# Shaping a minibinder against a Rhodospirillales MPN domain protein

A tryptophan near the start of the target chain marks this site, where hydrophobic side chains mingle with arginines and acidic residues. The target is an MPN domain-containing protein from Rhodospirillales, and the binder is a 70-residue helical miniprotein. Every structure and binding effect described here comes from computation, and none is an experimental measurement.

Target sequence: MTAMGSGDWDRLFGGGEPLPPRIVLPGALAESIRAAARSAYPDEGCGLLVGQGERVTRVVPSRNVALRGRDRFEVDPRVRLDLMKALRGTPERLLGHWHSHPDAPAVPSATDLAQAYEPALLWLICGVSGTGEAALSAWKMVPEAGAFTPVPLVVEDVTRG

Starting binder: GMTPTELILDAIEKARKAKSVAEVVEIVKGIKPKLDDDDLADAIILVWFHVVPKQFPGPPSLEEFAKAVL

Backbone model:
Amino acid sequence: MTAMGSGDWDRLFGGGEPLPPRIVLPGALAESIRAAARSAYPDEGCGLLVGQGERVTRVVPSRNVALRGRDRFEVDPRVRLDLMKALRGTPERLLGHWHSHPDAPAVPSATDLAQAYEPALLWLICGVSGTGEAALSAWKMVPEAGAFTPVPLVVEDVTRG
Amino acid sequence: GMTPTELILDAIEKARKAKSVAEVVEIVKGIKPKLDDDDLADAIILVWFHVVPKQFPGPPSLEEFAKAVL
Repeated sequence: MTAMGSGDWDRLFGGGEPLPPRIVLPGALAESIRAAARSAYPDEGCGLLVGQGERVTRVVPSRNVALRGRDRFEVDPRVRLDLMKALRGTPERLLGHWHSHPDAPAVPSATDLAQAYEPALLWLICGVSGTGEAALSAWKMVPEAGAFTPVPLVVEDVTRG
Repeated sequence: GMTPTELILDAIEKARKAKSVAEVVEIVKGIKPKLDDDDLADAIILVWFHVVPKQFPGPPSLEEFAKAVL
């Protein structure tokens, strides 16, 4: 165990930074998520969230590689791997991911709970409808509760001085 | 030779065909000598996340899986 030289083992053994108590999502990034969710409809859309502190700084697009993408999602492992390498040594980190719920509310499903293996990651959910509604909510998995809890989400306007 | 990214992605695809967690461990061990510490951590995380709890009942935790590979 002592042969590992870089400290990246923090991610394996619980050394990662905890989620902040709230998340700030710039308005332009919120709109990019809503657009991606609408574009994927009626399949689940997904992507990765990069952040620094409490702020989402980038949304990284991914195709949904799940075999049945109407009721589940899987981020493309190449996208995630490339992102993990790019973030190494920068002040930004992989904050979490987003996915959409076609014709369903922006709350975690039983499938989401069954897939929540990384409690340090933020879950941003977009409830998207055939009429173009796209509601956003943020969640974290709390292992001792066996459940998701809401994370306060502040969506900023595109322009605010 | 294959890049670290190609090795890890190939390991995920091989692991999806594995019949046991022990076989998945051996797949990751097989690429371990070709990876630096950072890439090995990524391989362990991604192979586990994309395969192990989705495919096997009563799966090891990520930490247990990492220890088995190391």

Each candidate makes swaps in the current lead, initially the starting binder, and is compared with it.

## 1. Positions 42 and 44

What does D42R/I44V do in the binder's third helix? The modelled interaction gets much weaker. Asp42 forms a salt bridge with target Arg88, whereas Arg42 brings a like charge close to it. Position 44 trades target Leu12 for Trp9. Repulsion is a plausible cause, but the swaps are not separated.

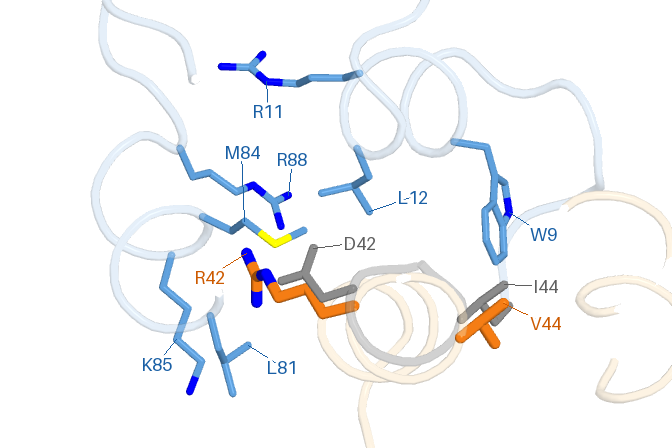
D42R/I44V near target Trp9, Leu12 and Arg88, with old side chains gray, new ones orange and target residues blue. In every panel, a dashed line is a polar contact in that particular model; only those that persist from model to model count as bonds in the text.

## 2. Position 38

How does D38L, in the same helix, compare? It weakens the modelled interaction. Leucine still touches target Arg88 but cannot keep aspartate's salt bridge, and the binder settles differently, losing contacts such as Phe49 with target Glu118. A purely hydrophobic group may suit this charged neighbor poorly.

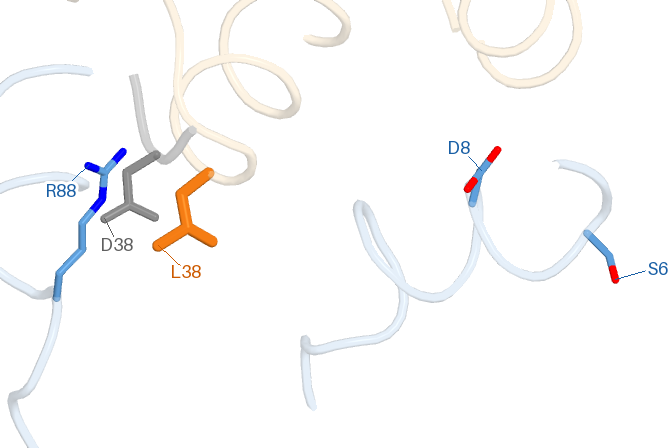
D38L with target Ser6, Asp8 and Arg88.

## 3. Positions 38 and 41

What follows from D38N/A41E? The modelled interaction gets stronger, and this candidate becomes the current lead. Asn38 gives up the salt bridge but stays polar and beside target Arg88. Glu41, longer than alanine, reaches target Leu12 as well as Trp9. That reach may help, though neither swap can claim the gain alone.

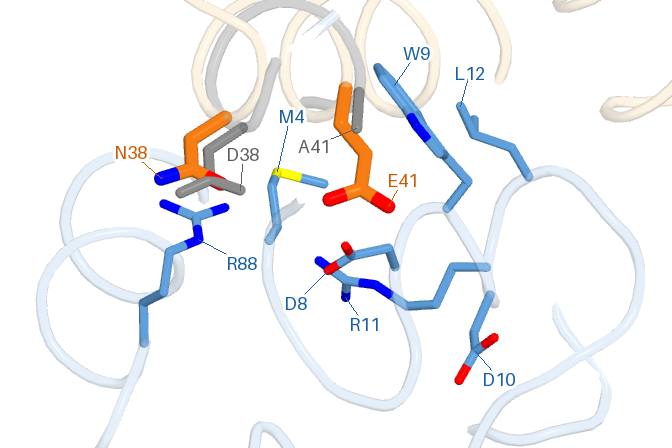
D38N/A41E with target Trp9, Arg11, Leu12 and Arg88.

## 4. Position 49

What happens with F49K, further along helix 3? The modelled interaction holds about steady, so the current lead stays. Phenylalanine rests against target Glu118. Lysine forms a salt bridge with it but also approaches target Arg80, and attraction and repulsion may cancel.

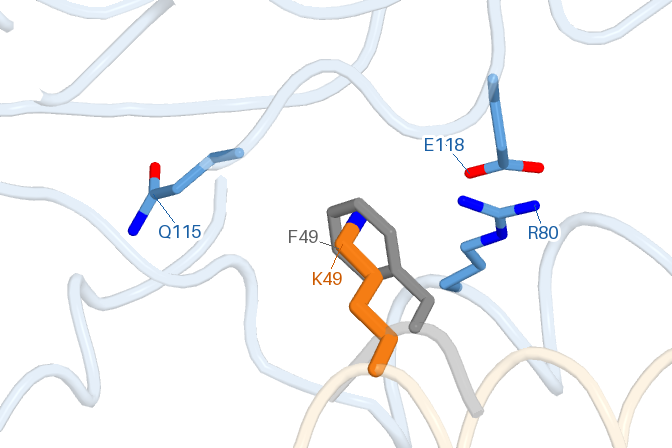
F49K with target Arg80, Gln115 and Glu118.

## 5. Position 42

What is the effect of D42Y? There is little change in the modelled interaction, and the swap is not kept. Tyrosine replaces the salt bridge to target Arg88 with a hydrogen bond, retains target Leu81 and Met84, and adds Lys85. The broader contact may compensate for the missing charge.

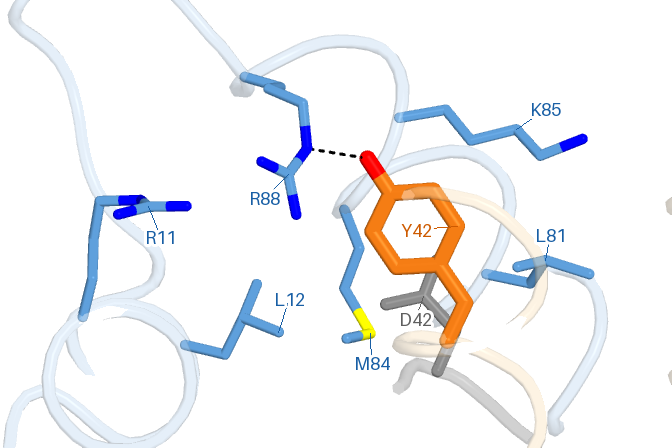
D42Y with target Leu81, Met84, Lys85 and Arg88.

## 6. Position 62

How does L62K, in helix 4, fare? It strengthens the modelled interaction and joins the current lead. Like leucine, lysine lies against target Leu12, presumably using its hydrocarbon stem. Binder Glu41 also gains a hydrogen bond to the backbone of target Arg11, so the benefit may be indirect.

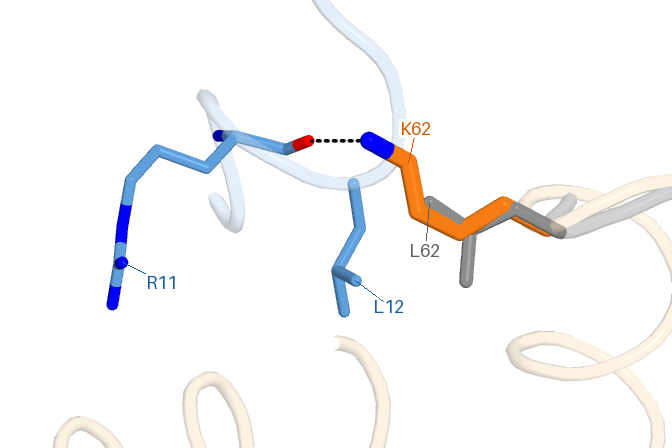
L62K with target Arg11 and Leu12.

## 7. Position 50

What does H50R bring to helix 3? The result is a weaker modelled interaction. Histidine hydrogen-bonds to target Glu74 and lies against it and Pro77. Arginine keeps Pro77, forms a salt bridge with Glu74 and hydrogen-bonds to the target's Val75 backbone. These favorable-looking contacts do not explain the decline, though losing the ring might.

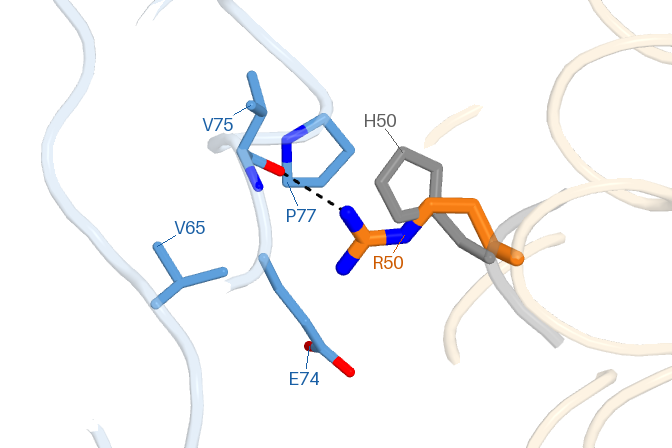
H50R with target Glu74, Val75 and Pro77.

## 8. Position 70

What about L70Q, at the binder's C-terminus? The modelled interaction gets weaker. Leucine nestles against target Trp9 and Phe13, while glutamine only grazes Trp9. Binder Asp37, Leu40 and Glu41 lose Trp9 too, suggesting that a hydrophobic end residue helps organize this aromatic patch.

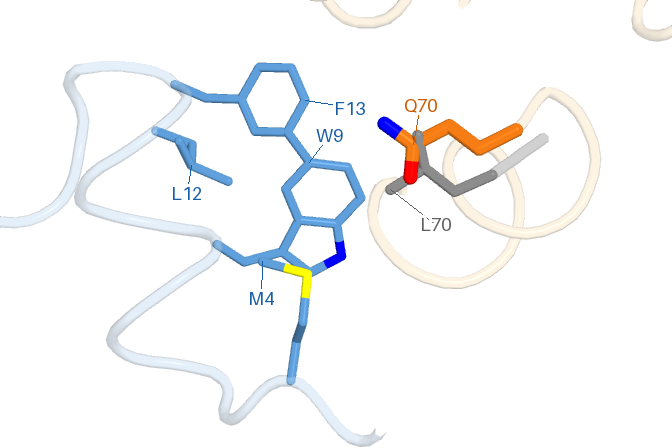
L70Q with target Trp9, Leu12 and Phe13.

## 9. Positions 41 and 46

Where does E41Q/L46F take helix 3? The modelled interaction weakens sharply. Gln41 loses glutamate's salt bridge and backbone hydrogen bond to target Arg11, bonding to the target's Asp8 backbone instead. Phe46 meets the same target residues as leucine, Arg80, Leu81 and Met84, but binder Asp42 loses Met84. Either swap could be responsible.

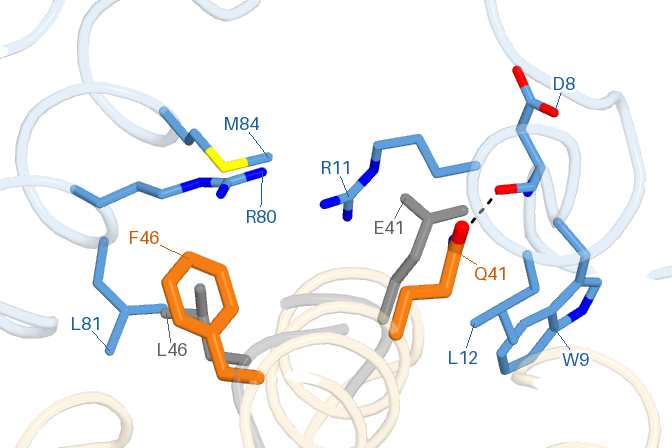
E41Q/L46F with target Asp8, Arg11, Arg80, Leu81 and Met84.

## 10. Position 50

How does H50Y compare? The modelled interaction gets stronger, and Tyr50 enters the current lead. Tyrosine retains histidine's contact with target Glu74 and Pro77, but hydrogen-bonds to the target's Val75 backbone in place of Glu74. Arginine also reaches that backbone, so the advantage probably lies in combining the bond with an aromatic ring against proline.

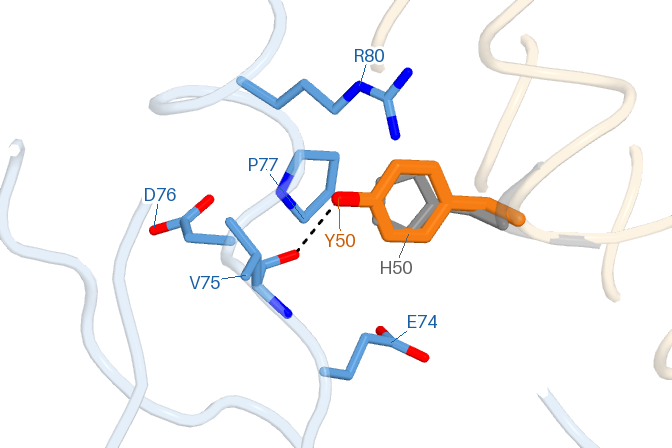
H50Y with target Glu74, Val75 and Pro77.

## 11. Positions 9 and 46

What comes of L9M/L46F, in helices 1 and 3? A much weaker modelled interaction results. Binder Met9 keeps target Pro77 and Arg78 but loses leucine's contact with Leu81. Phe46 retains its partners, while binder Asp42 and Ile45 lose target Met84. Phe46 is common to this candidate and candidate 9, which makes it a suspect.

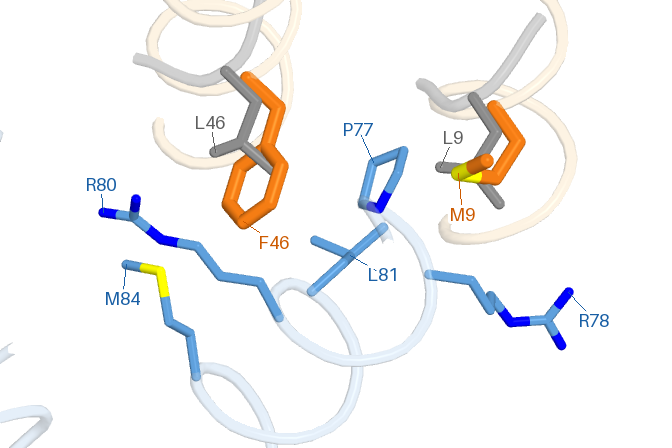
L9M/L46F with target Pro77, Arg78, Leu81 and Met84.

## 12. Position 63

What does E63Y do in helix 4? The modelled interaction is essentially unchanged, and Glu63 stays. Both side chains touch target Phe13, but with tyrosine, binder Lys67 loses that contact. An added ring brings no evident net benefit here.

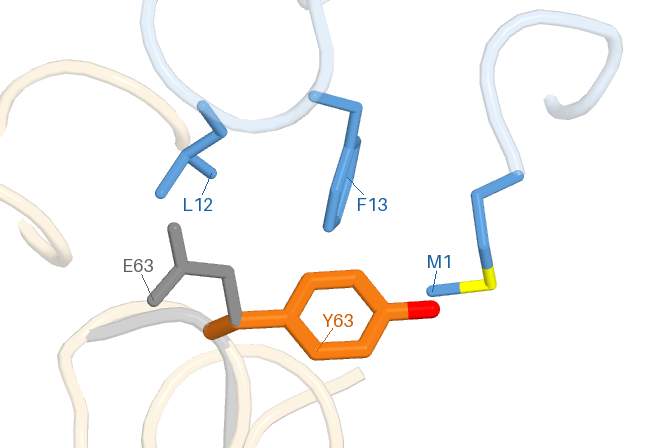
E63Y with target Leu12 and Phe13.

## 13. Position 46

How does L46F behave alone? The modelled interaction gets far weaker, so this swap could account for the declines in candidates 9 and 11. Phenylalanine still touches target Arg80, Leu81 and Met84, yet binder Asp42 and Ile45 again lose Met84. The larger, rigid ring probably props the helices apart where leucine fits snugly.

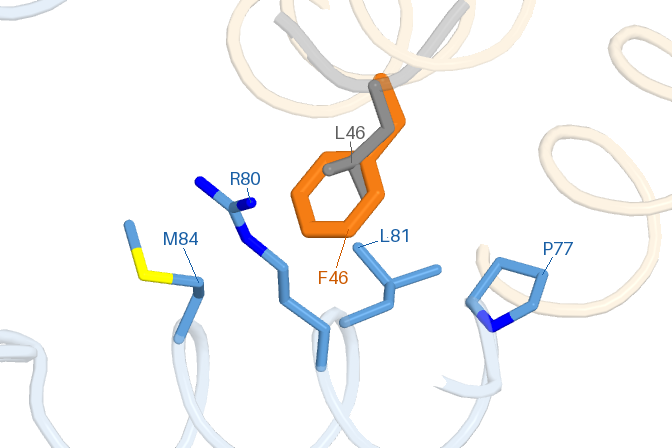
L46F with target Arg80, Leu81 and Met84.

## 14. Position 49

What is the effect of F49V? It leaves the modelled interaction about level and is not adopted. Valine touches target Glu118 just as phenylalanine does. With aromatic, basic and small branched residues faring alike, this position appears permissive.

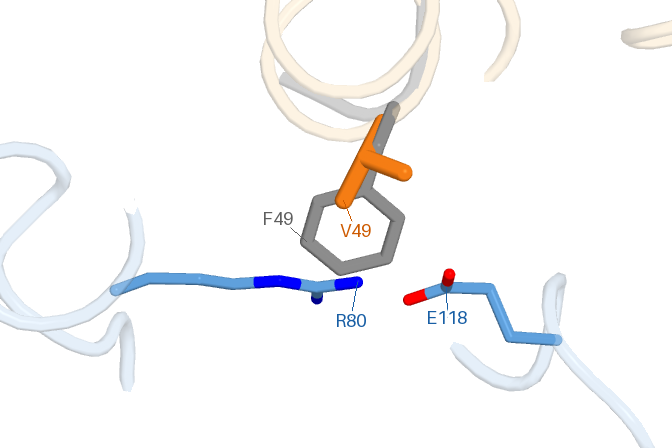
F49V with target Arg80 and Glu118.

## 15. Positions 42 and 53

What happens with D42N/P53F in helix 3? The modelled interaction weakens. In the current lead, Asp42 forms salt bridges with target Arg11 and Arg88, which asparagine reduces to hydrogen bonds. Phe53 adds contact with target Gln115 but loses the backbone hydrogen bond that Pro53 makes to target Tyr117. Either loss could matter.

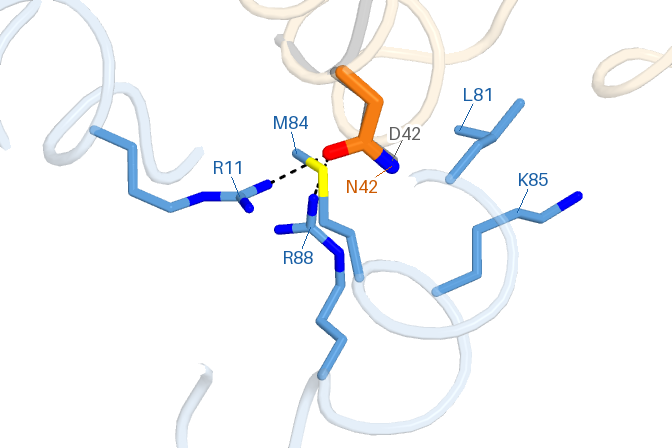
D42N with target Arg11, Met84 and Arg88.

## 16. Positions 42 and 50

How does D42W/Y50Q fare? The modelled interaction becomes much weaker. Trp42 spreads across target Leu12, Leu81, Met84, Lys85 and Arg88 but forfeits aspartate's salt bridges. Gln50 keeps target Pro77 and the Val75 backbone bond while losing Glu74. The binder also changes its seating. Bulk at 42 and the missing ring at 50 may both contribute.

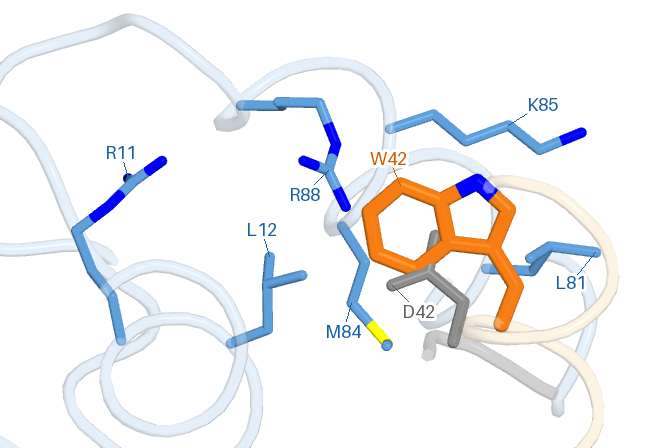
D42W with target Arg11, Leu12, Leu81, Met84 and Arg88.

## 17. Position 42

What does D42K do? It gives a weaker modelled interaction. Lysine still meets target Leu81 and Met84, but loses the salt bridges to Arg11 and Arg88 and puts positive charge near Arg88. Since neutral tyrosine is tolerated, repulsion probably matters beyond the lost bridges, which also fits Arg42 in candidate 1.

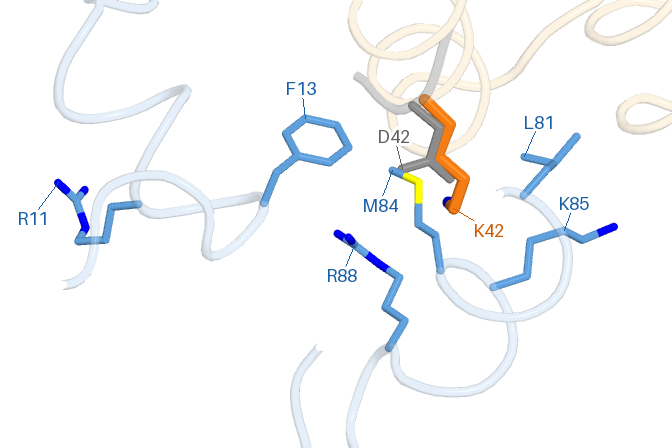
D42K with target Arg11, Lys85 and Arg88.

## 18. Positions 5 and 63

What follows from T5K/E63A, in helices 1 and 4? The modelled interaction stays about the same, and the current lead stands. Lys5 keeps threonine's contact with target Leu81 and adds a salt bridge to target Asp82, while Ala63 still touches target Phe13. Binder Asp37 and Glu41 lose target Trp9, so gains and losses may offset each other.

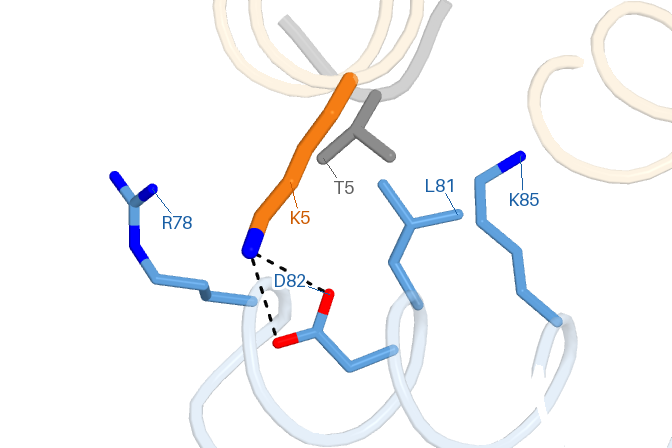
T5K with target Leu81, Asp82 and Lys85.

## What the target asks of a binder

The best design carries D38N/A41E/H50Y/L62K. Its modelled interaction is much stronger than the starting binder's, and its interface is predicted with confidence.

Final binder: GMTPTELILDAIEKARKAKSVAEVVEIVKGIKPKLDDNDLEDAIILVWFYVVPKQFPGPPSKEEFAKAVL

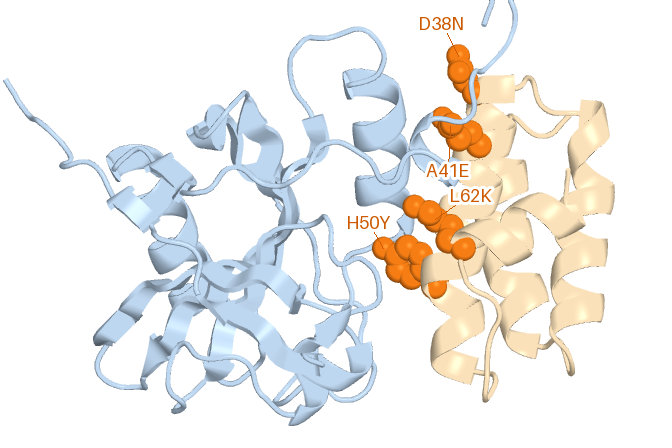
The final complex, with the target pale blue, the binder pale orange and side chains that differ from the start as orange spheres.

Helix 3 carries most of the interface. The predictions favor leucine at binder position 46, beside Ile45, against the target's Leu81 and Met84 surface. At 50 they favor tyrosine, which offers a ring to target Pro77 and a hydrogen bond to the Val75 backbone.

Near target Arg11 and Arg88, they favor polar or acidic side chains: Asn38 and Glu41, supported as a pair, and Asp42, where tyrosine also serves. Along the target's Trp9, Leu12 and Phe13 patch, they favor lysine at binder position 62 and hydrophobic leucine at 70. Binder positions 49 and 63 appear tolerant.

The choices to avoid, by these predictions, are phenylalanine at 46 above all, then positive charge at 42, arginine at 50, leucine at 38 and glutamine at 70.